User: What is the target, and where does the binder sit? The sequences are these.

Target: MSNNTDVVVVATLIPRAGKEAALEEALRAAVRGAHQEHGCRRYALHRTIRGGEGLVVIEHWDSADALAAHGKGEPFTSLAAQFEDLLAEPLRATVLASLPEGDPTLGRL

Starting nanobody: QVQLVESGGGLVQPGRSLRLSCAASGYDFGAFYMAWYRQAPGKQRELVASIIWGDVTQYADSVKGRFTISRDNGKNTVYLQMNSLKPEDTAVYYCNVDSQDYWGQGTQVTVSS

A model of the two together, with the target as the first chain:
């Protein structure tokens, strides 16, 4: 299936010193909330172990509209309300279009 | 092809204000992540402010309370209102959309007494 409207987001969150556990807890709540949102294909939390720092969320949404709705939804807005307290720097996000190739499962998210 | 044009910089005294603009062309203004960065001489480019999915805004600690990021979807423009400017804000300011590797020439802000 050609689906050039789906979007992937890689978000990196750097906690303030002493706020590491609190940030992880806030993100786990956002994960659980995001999974209930229409159009969410994936919202998965990761810890950096090499080659970077912080926590990383890899997201996959049905469409740009679904991502936009997520940005106004309670899971994200509740998380974002904590950013000033929890983050050492502003959240960084990269928004990606899929370039499917090969096996229809292995070559895309 | 996306093009980003920053403007609004200049030479101002400490304590004054400037408003930066970034006009995007060749891009659907449905961008989900828009940001302002700055680069002072001899330093790495740093993220200053971002606006995510409409109205969620974030700021570097060094500018919090002084700078405000906003966007105007009708004009394909993102803004940075910079109040209470300090000499350490001196830098070339760049905008960015969706973390793409497209950068304009930037706009110089110089804060000097």
């Amino acid at each position: 299936m050609s689906n050039n409207t789906d979007v992937v987001v890689v978000a990196t969150l750097i906690p303030r010193a002493g706020k590491e556990a609190a940030l992880e807890e806030a993100l786990r709540a956002a994960v659980r909330g995001a999974h209930q949102e229409h159009g969410c294909r994936r919202y998965a939390l990761h810890r950096t172990i090499r080659g970077g720092e912080g926590l990383v969320v890899i997201e996959h949404w049905d469409s740009a509209d679904a991502l936009a709705a997520h940005g106004k939804g309670e899971p994200f807005t509740s998380l974002a309300a904590q950013f000033e307290d929890l983050l050492a720097e502003p959240l960084r996000a990269t928004v990606l279009a899929s370039l499917p190739e090969g096996d229809p499962t292995l070559g895309r998210l | 092809q996306v093009q980003l044009v920053e403007s609004g910089g200049g030479l101002v005294q400490p304590g004054r204000s400037l408003r930066l603009s970034c006009a995007a062309s060749g891009y659907d203004f449905g961008a989900f992540y828009m940001a302002w960065y700055r680069q002072a001489p001899g330093k790495q480019r740093e993220l200053v402010a971002s606006i995510i999915w409409g109205d969620v805004t974030q700021y570097a600690d060094s500018v919090k309370g002084r700078f405000t990021i906003s966007r105007d979807n009708g004009k394909n423009t993102v803004y940075l209102q910079m109040n209470s400017l300090k000499p350490e804000d001196t830098a070339v300011y760049y905008c960015n959309v969706d973390s793409q590797d497209y950068w304009g020439q930037g706009t110089q802000v110089t804060v000097s007494s």

Reply: The target is a putative quinol monooxygenase from Actinomycetes, possibly one domain of it. The site combines a loop and strand running through P90, L91, R92, A93, T94 and V95 with a largely hydrophobic helical surface that includes L67, A68, F76, A80 and F83. All the structures and binding effects here come from a prediction model, with no laboratory measurement behind them. Numbering is sequential along each chain and follows no antibody scheme.

User: What does the mutation Y33Q do in the nanobody's CDR1?

Reply: It is predicted to leave binding about the same. Y33 hydrogen-bonds to the backbone of target L91 and rests against A93. Glutamine bonds to the backbone of both, but binder Q100 loses its bond to target V95, so gain and loss may cancel. The starting design remains the current lead.

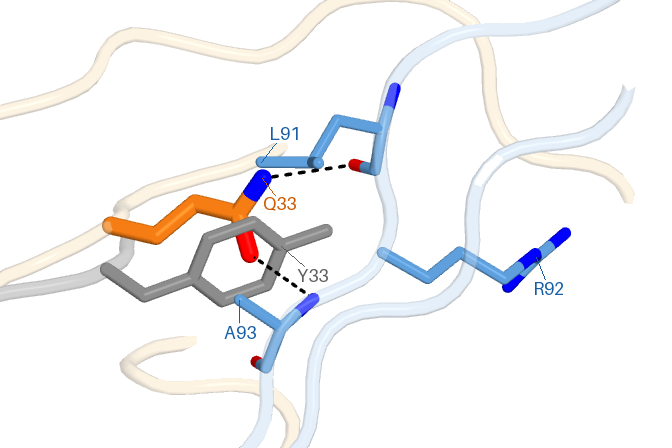
Y33Q beside target L91, R92 and A93, with the old side chain gray, the new one orange and target residues blue. Only one of the repeated predictions is pictured each time, with dashes for its possible hydrogen bonds; the text counts only contacts that most of the models share.

User: What about V56Y, in CDR2?

Reply: Predicted binding hardly changes, and the mutation is dropped. V56 lies against target F76 and A80. The tyrosine variant cannot be placed reliably, so its contacts offer no explanation.

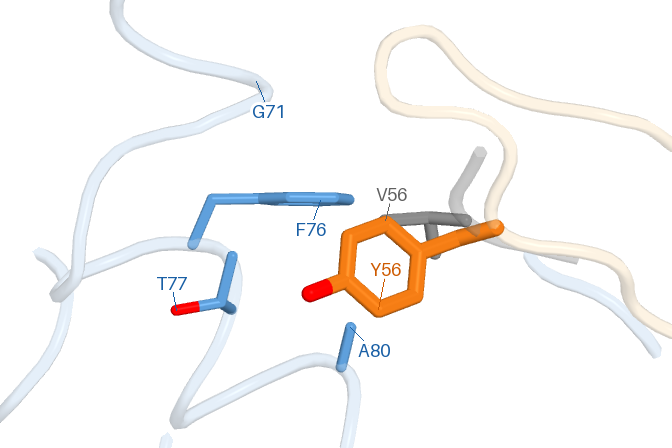
V56Y with target G71, F76, T77 and A80.

User: And Y33D?

Reply: This is predicted to weaken binding, so tyrosine stays. Aspartate is short and charged, and may be a poor substitute for a ring that reaches target L91 and A93, though the modelled pose is too uncertain to confirm that.

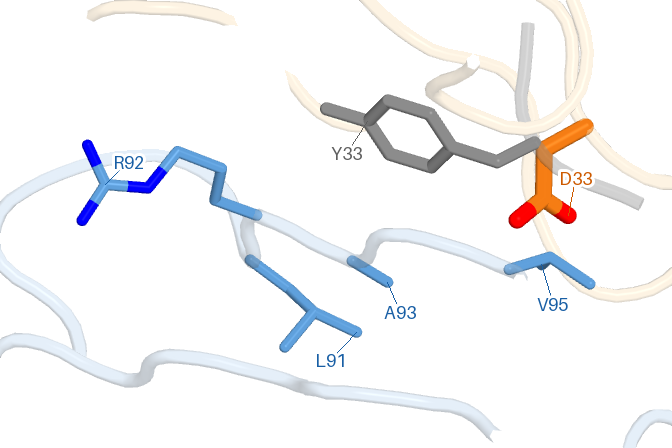
Y33D near target L91, R92, A93 and V95.

User: How does Y33H fare?

Reply: The prediction is essentially level with the current lead, which stands. Histidine keeps the bond to the target's L91 backbone and the contact with A93, and adds a bond to the A93 backbone. That extra bond brings no evident benefit.

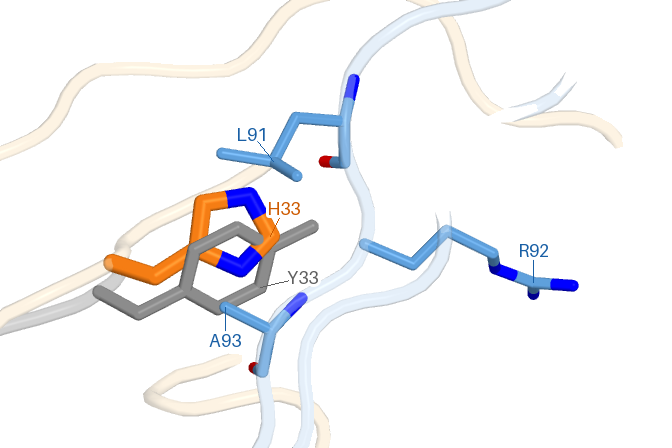
Y33H alongside target L91, R92 and A93.

User: What happens with Y33E?

Reply: No real shift in binding is predicted, and it is not kept. Its pose is unreliable, so I cannot say what replaces tyrosine's contacts. Since glutamate is tolerated, charge alone seems unlikely to explain the aspartate result.

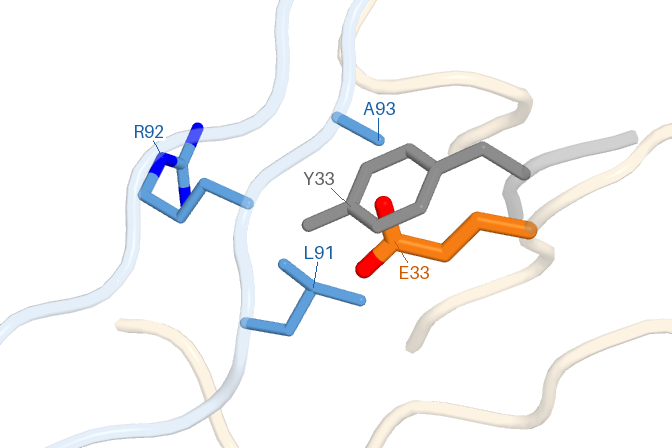
Y33E facing target L91, R92 and A93.

User: In CDR3, what does S99N do?

Reply: It is expected to leave binding much as it is, and serine stays. S99 hydrogen-bonds to the backbone of target A93 and touches T94. Whether asparagine does likewise is unclear, because the model settles on no dependable arrangement.

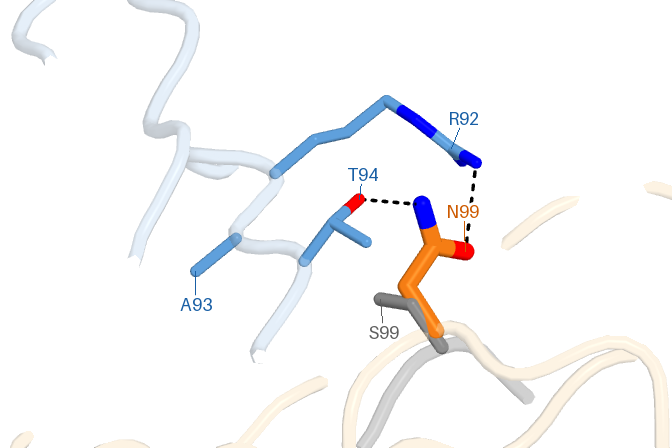
S99N with target R92, A93 and T94.

User: And Y33F?

Reply: Binding is predicted to hold steady, so the current lead is unchanged. Without the hydroxyl, the bond to target L91 disappears, while the ring lies against L91 and A93. In this design, nonpolar contact appears to be enough.

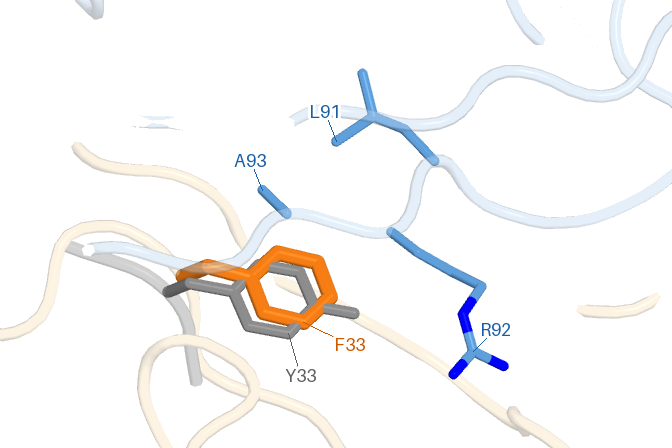
Y33F next to target L91, R92 and A93.

User: What about Q58V, in CDR2?

Reply: The model predicts weaker binding, and the variant is set aside. Q58 lies along target F83, P90 and L91 and hydrogen-bonds to the L91 backbone. Valine is shorter and has no polar group, a plausible cause, although its pose is uncertain.

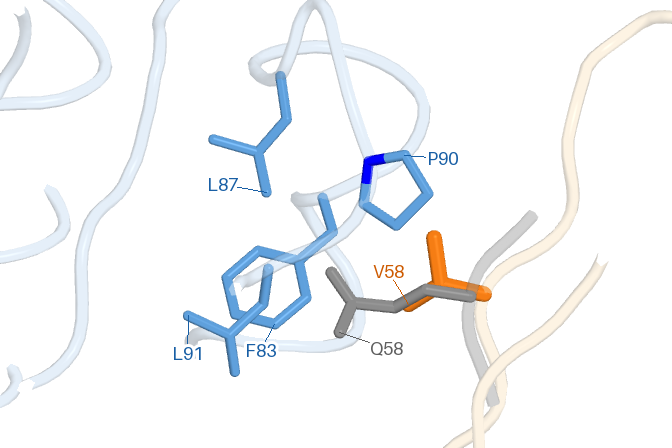
Q58V among target F83, L87, P90 and L91.

User: What does S99T do?

Reply: It makes little predicted difference and is not carried forward. Threonine touches target V95 in place of serine's contacts with A93 and T94, and binder Q100 loses its bond to V95. Serine's contacts therefore look dispensable.

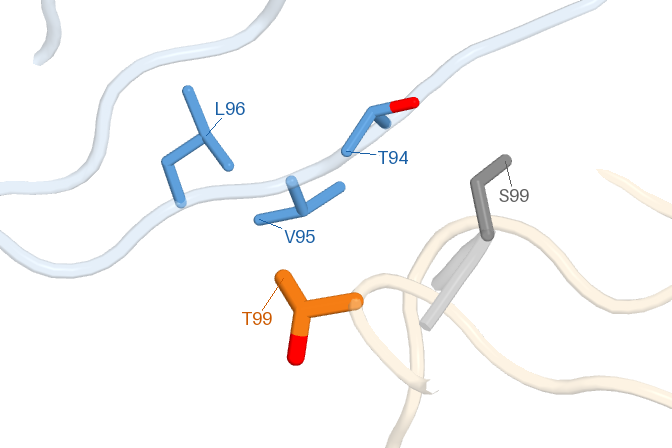
S99T with target T94, V95 and L96, the old binder overlaid on the new pose.

User: And V56L?

Reply: Modelled binding stays about level, so valine is retained. Leucine meets the same target residues, F76 and A80, and its extra bulk finds no new partner.

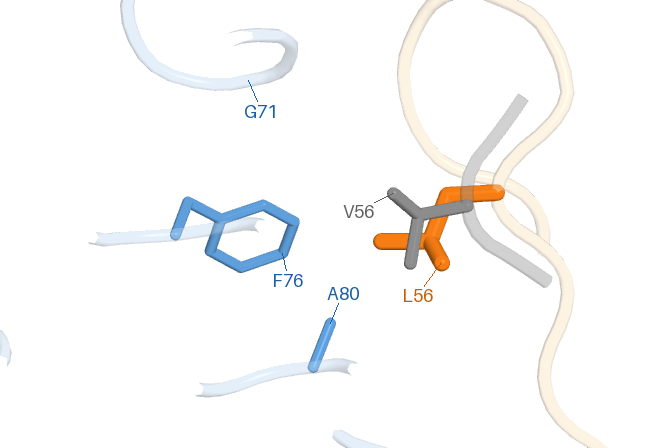
V56L near target G71, F76 and A80.

User: How does F32M fare in CDR1?

Reply: It is predicted to strengthen binding, and this variant becomes the current lead. F32 lies against target L67 and V95, whereas methionine holds no consistent contact here. Binder W53, however, now reaches target A93. Replacing a rigid ring with a flexible chain may let the tryptophan settle better.

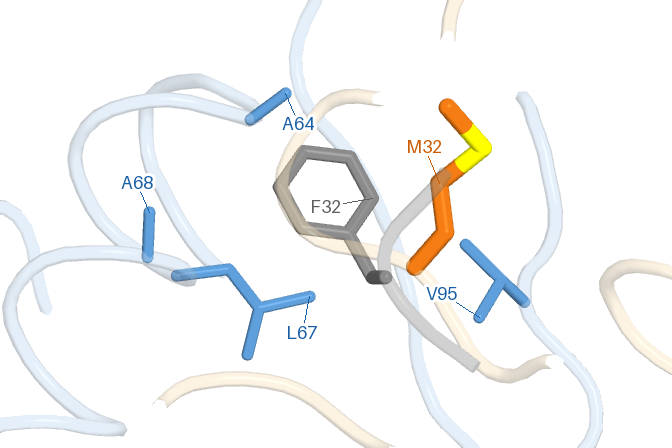
F32M with target A64, L67, A68 and V95.

User: What about W53F, in CDR2?

Reply: Weaker binding is predicted, so tryptophan stays. In the current lead, W53 nestles among target V9, L67, G71, F76 and A93. A smaller ring probably cannot span that hydrophobic hollow, but the variant's placement is too doubtful to show it.

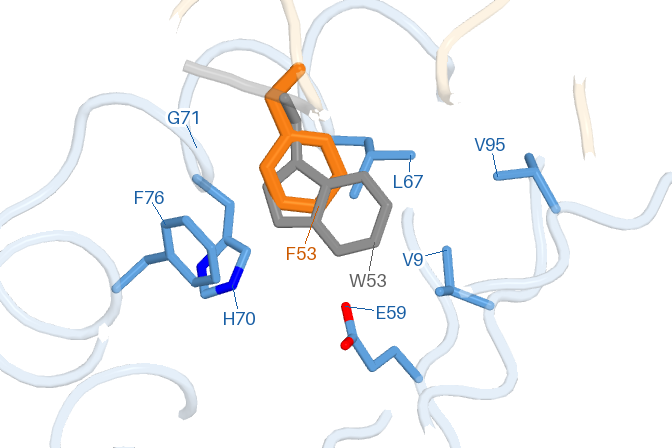
W53F amid target V9, E59, L67, H70, G71, F76 and V95.

User: And S50N, also in CDR2?

Reply: This mutation is predicted to strengthen binding greatly, and it joins F32M in the current lead. Serine only grazes target P90 and L91. The longer asparagine hydrogen-bonds to the L91 backbone, while binder Q58 gives up its packing against L91. Reaching that backbone with an amide is the likely gain.

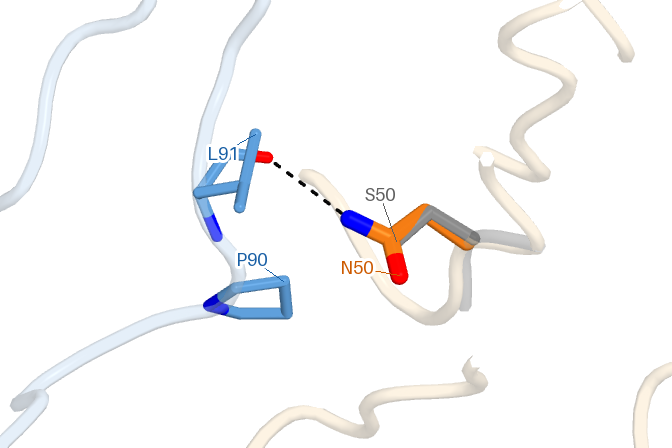
S50N beside target P90 and L91.

User: What does Y33S do in this background?

Reply: It is predicted to weaken binding sharply and is discarded. Y33 now lies along target L91, R92 and A93 as well as bonding to the L91 backbone, and serine keeps none of this consistently. Binder M32 loses the contacts it has by now made with target L67 and A68, and binder D61 loses its salt bridge to target R16. The tyrosine seems to steady the wider interface.

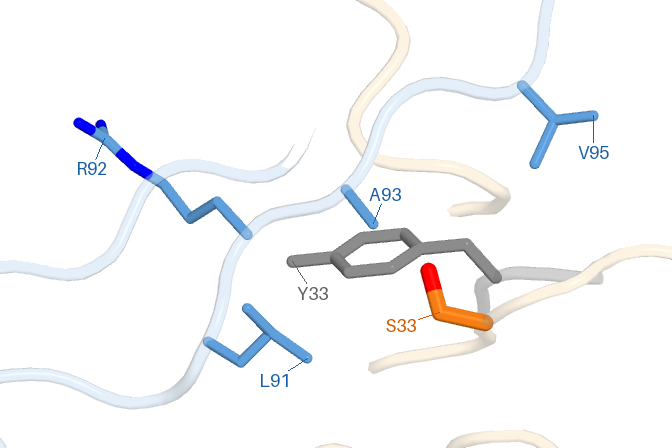
Y33S with target L91, R92, A93 and V95.

User: What about S99G?

Reply: Binding is predicted to strengthen, and the current lead takes on this mutation too. Glycine gives up serine's bond to target A93 and merely brushes A93 and T94. Elsewhere in the binder, framework Y37 gains a hydrogen bond to target R92, and Q100 bonds to the V95 backbone. Since asparagine and threonine brought no earlier gain, glycine's flexibility or small size may be what lets its neighbors fit.

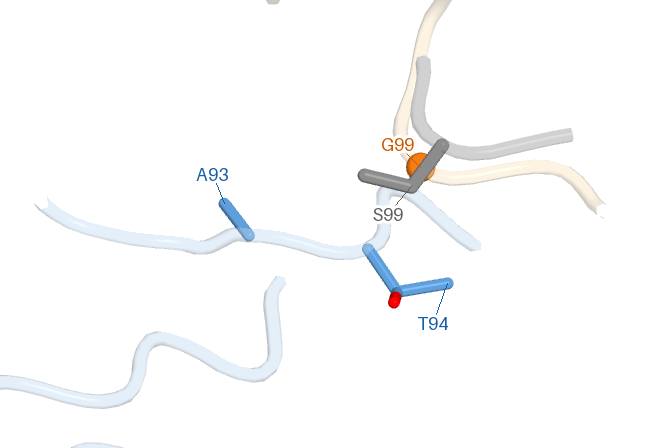
S99G next to target A93 and T94.

User: And D55Y, in CDR2?

Reply: The model predicts much weaker binding, so aspartate stays. D55 only skims target K72, while tyrosine bonds to the G71 backbone. Binder M32 trades target A68 for V95, and binder G99 gains a backbone bond with A93. But binder W53 loses target V9 and A93 and picks up A68. Displacing that tryptophan, and perhaps removing a negative charge near K72, may outweigh the new bonds.

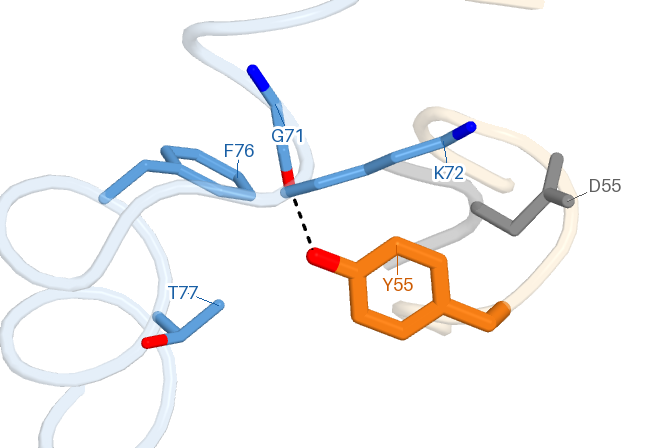
D55Y near target G71, K72, F76 and T77.

User: How does Y33F fare on the current lead?

Reply: Here it is predicted to weaken binding severely, and it is not adopted. Phenylalanine touches only target A93, losing the L91 bond and the contacts with L91 and R92, while binder Y37 loses its bond to R92. The same mutation is neutral in the starting design, so the hydroxyl apparently matters once the surrounding interface has changed.

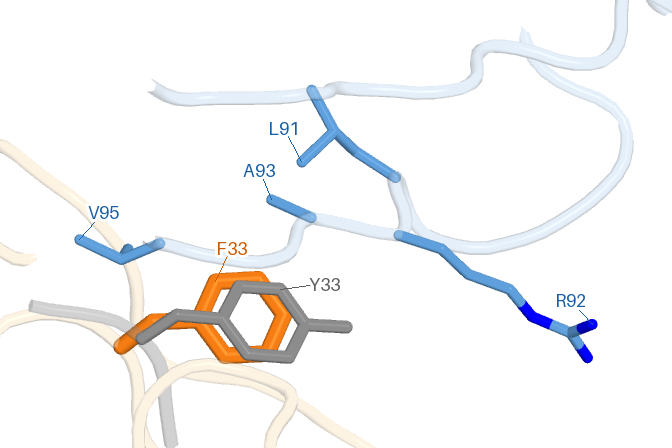
Y33F with target L91, R92, A93 and V95.

User: What does D98F do in CDR3?

Reply: A large drop in binding is predicted, and D98 is kept. It touches target V95 and pairs with it backbone to backbone. Phenylalanine retains the touch but loses the pairing. Binder Q58 regains target L91, yet binder Y33 slips off L91 and R92, and Y37 loses R92. The bulky ring probably disturbs the alignment along the target strand.

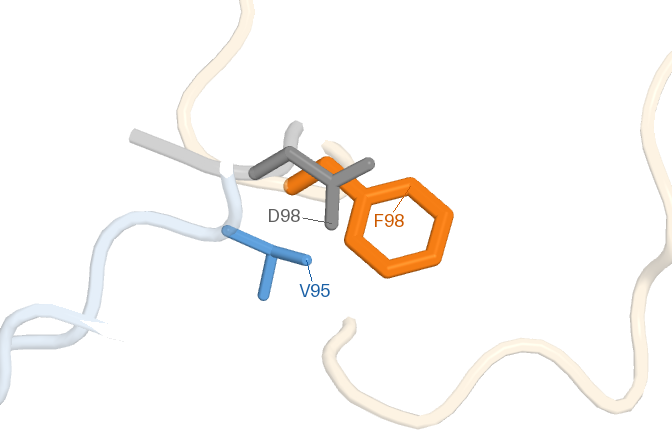
D98F against target V95.

User: And Y33N?

Reply: It is expected to weaken binding considerably, leaving the current lead in place. Asparagine only just meets target A93, binder M32 loses target L67 and A68, and binder Y37 loses R92. A short polar side chain seems unable to supply tyrosine's reach and surface.

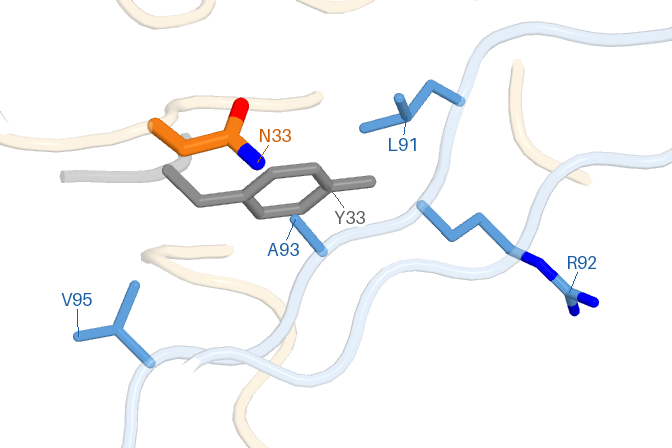
Y33N beside target L91, R92, A93 and V95.

User: Which design comes out best overall?

Reply: The one carrying F32M, S50N and S99G. It is predicted to bind far more strongly than the start, and its interface is modelled with confidence.

Final nanobody: QVQLVESGGGLVQPGRSLRLSCAASGYDFGAMYMAWYRQAPGKQRELVANIIWGDVTQYADSVKGRFTISRDNGKNTVYLQMNSLKPEDTAVYYCNVDGQDYWGQGTQVTVSS

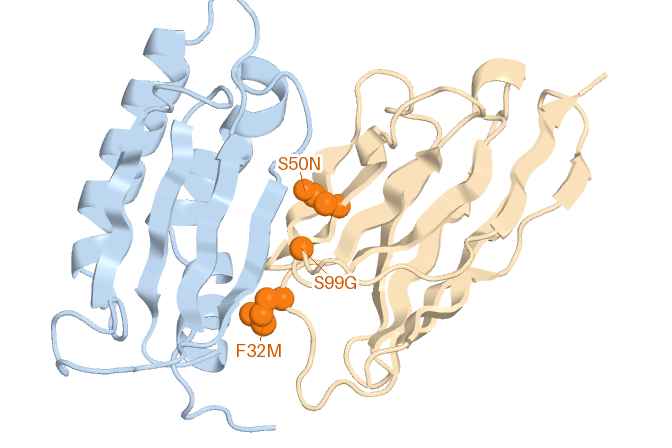
The final complex, with the target pale blue, the binder pale orange and the side chains that differ from the start as orange spheres.

User: So what does this target want from a binder?

Reply: The predictions favor hydrogen bonds to the target's exposed backbone, with hydrophobic contact alongside. At target L91, the binder supplies tyrosine at 33 and amides long enough to reach at 50 and 58. At target V95, it offers the backbone of D98 and a bond from Q100, with glycine between them. Framework residues also take part: Y37 bonds to target R92, L47 rests against P90 and R92, and D61 pairs with R16, although these positions were not varied.

On the helical side, the predictions favor a large tryptophan at binder 53, flexible methionine at 32 and a modest hydrophobic residue at 56, where extra size adds nothing. They argue against shrinking W53 or Q58, putting aromatic bulk at 55 or 98, and replacing Y33 in the final design, even with a residue that the starting design tolerates.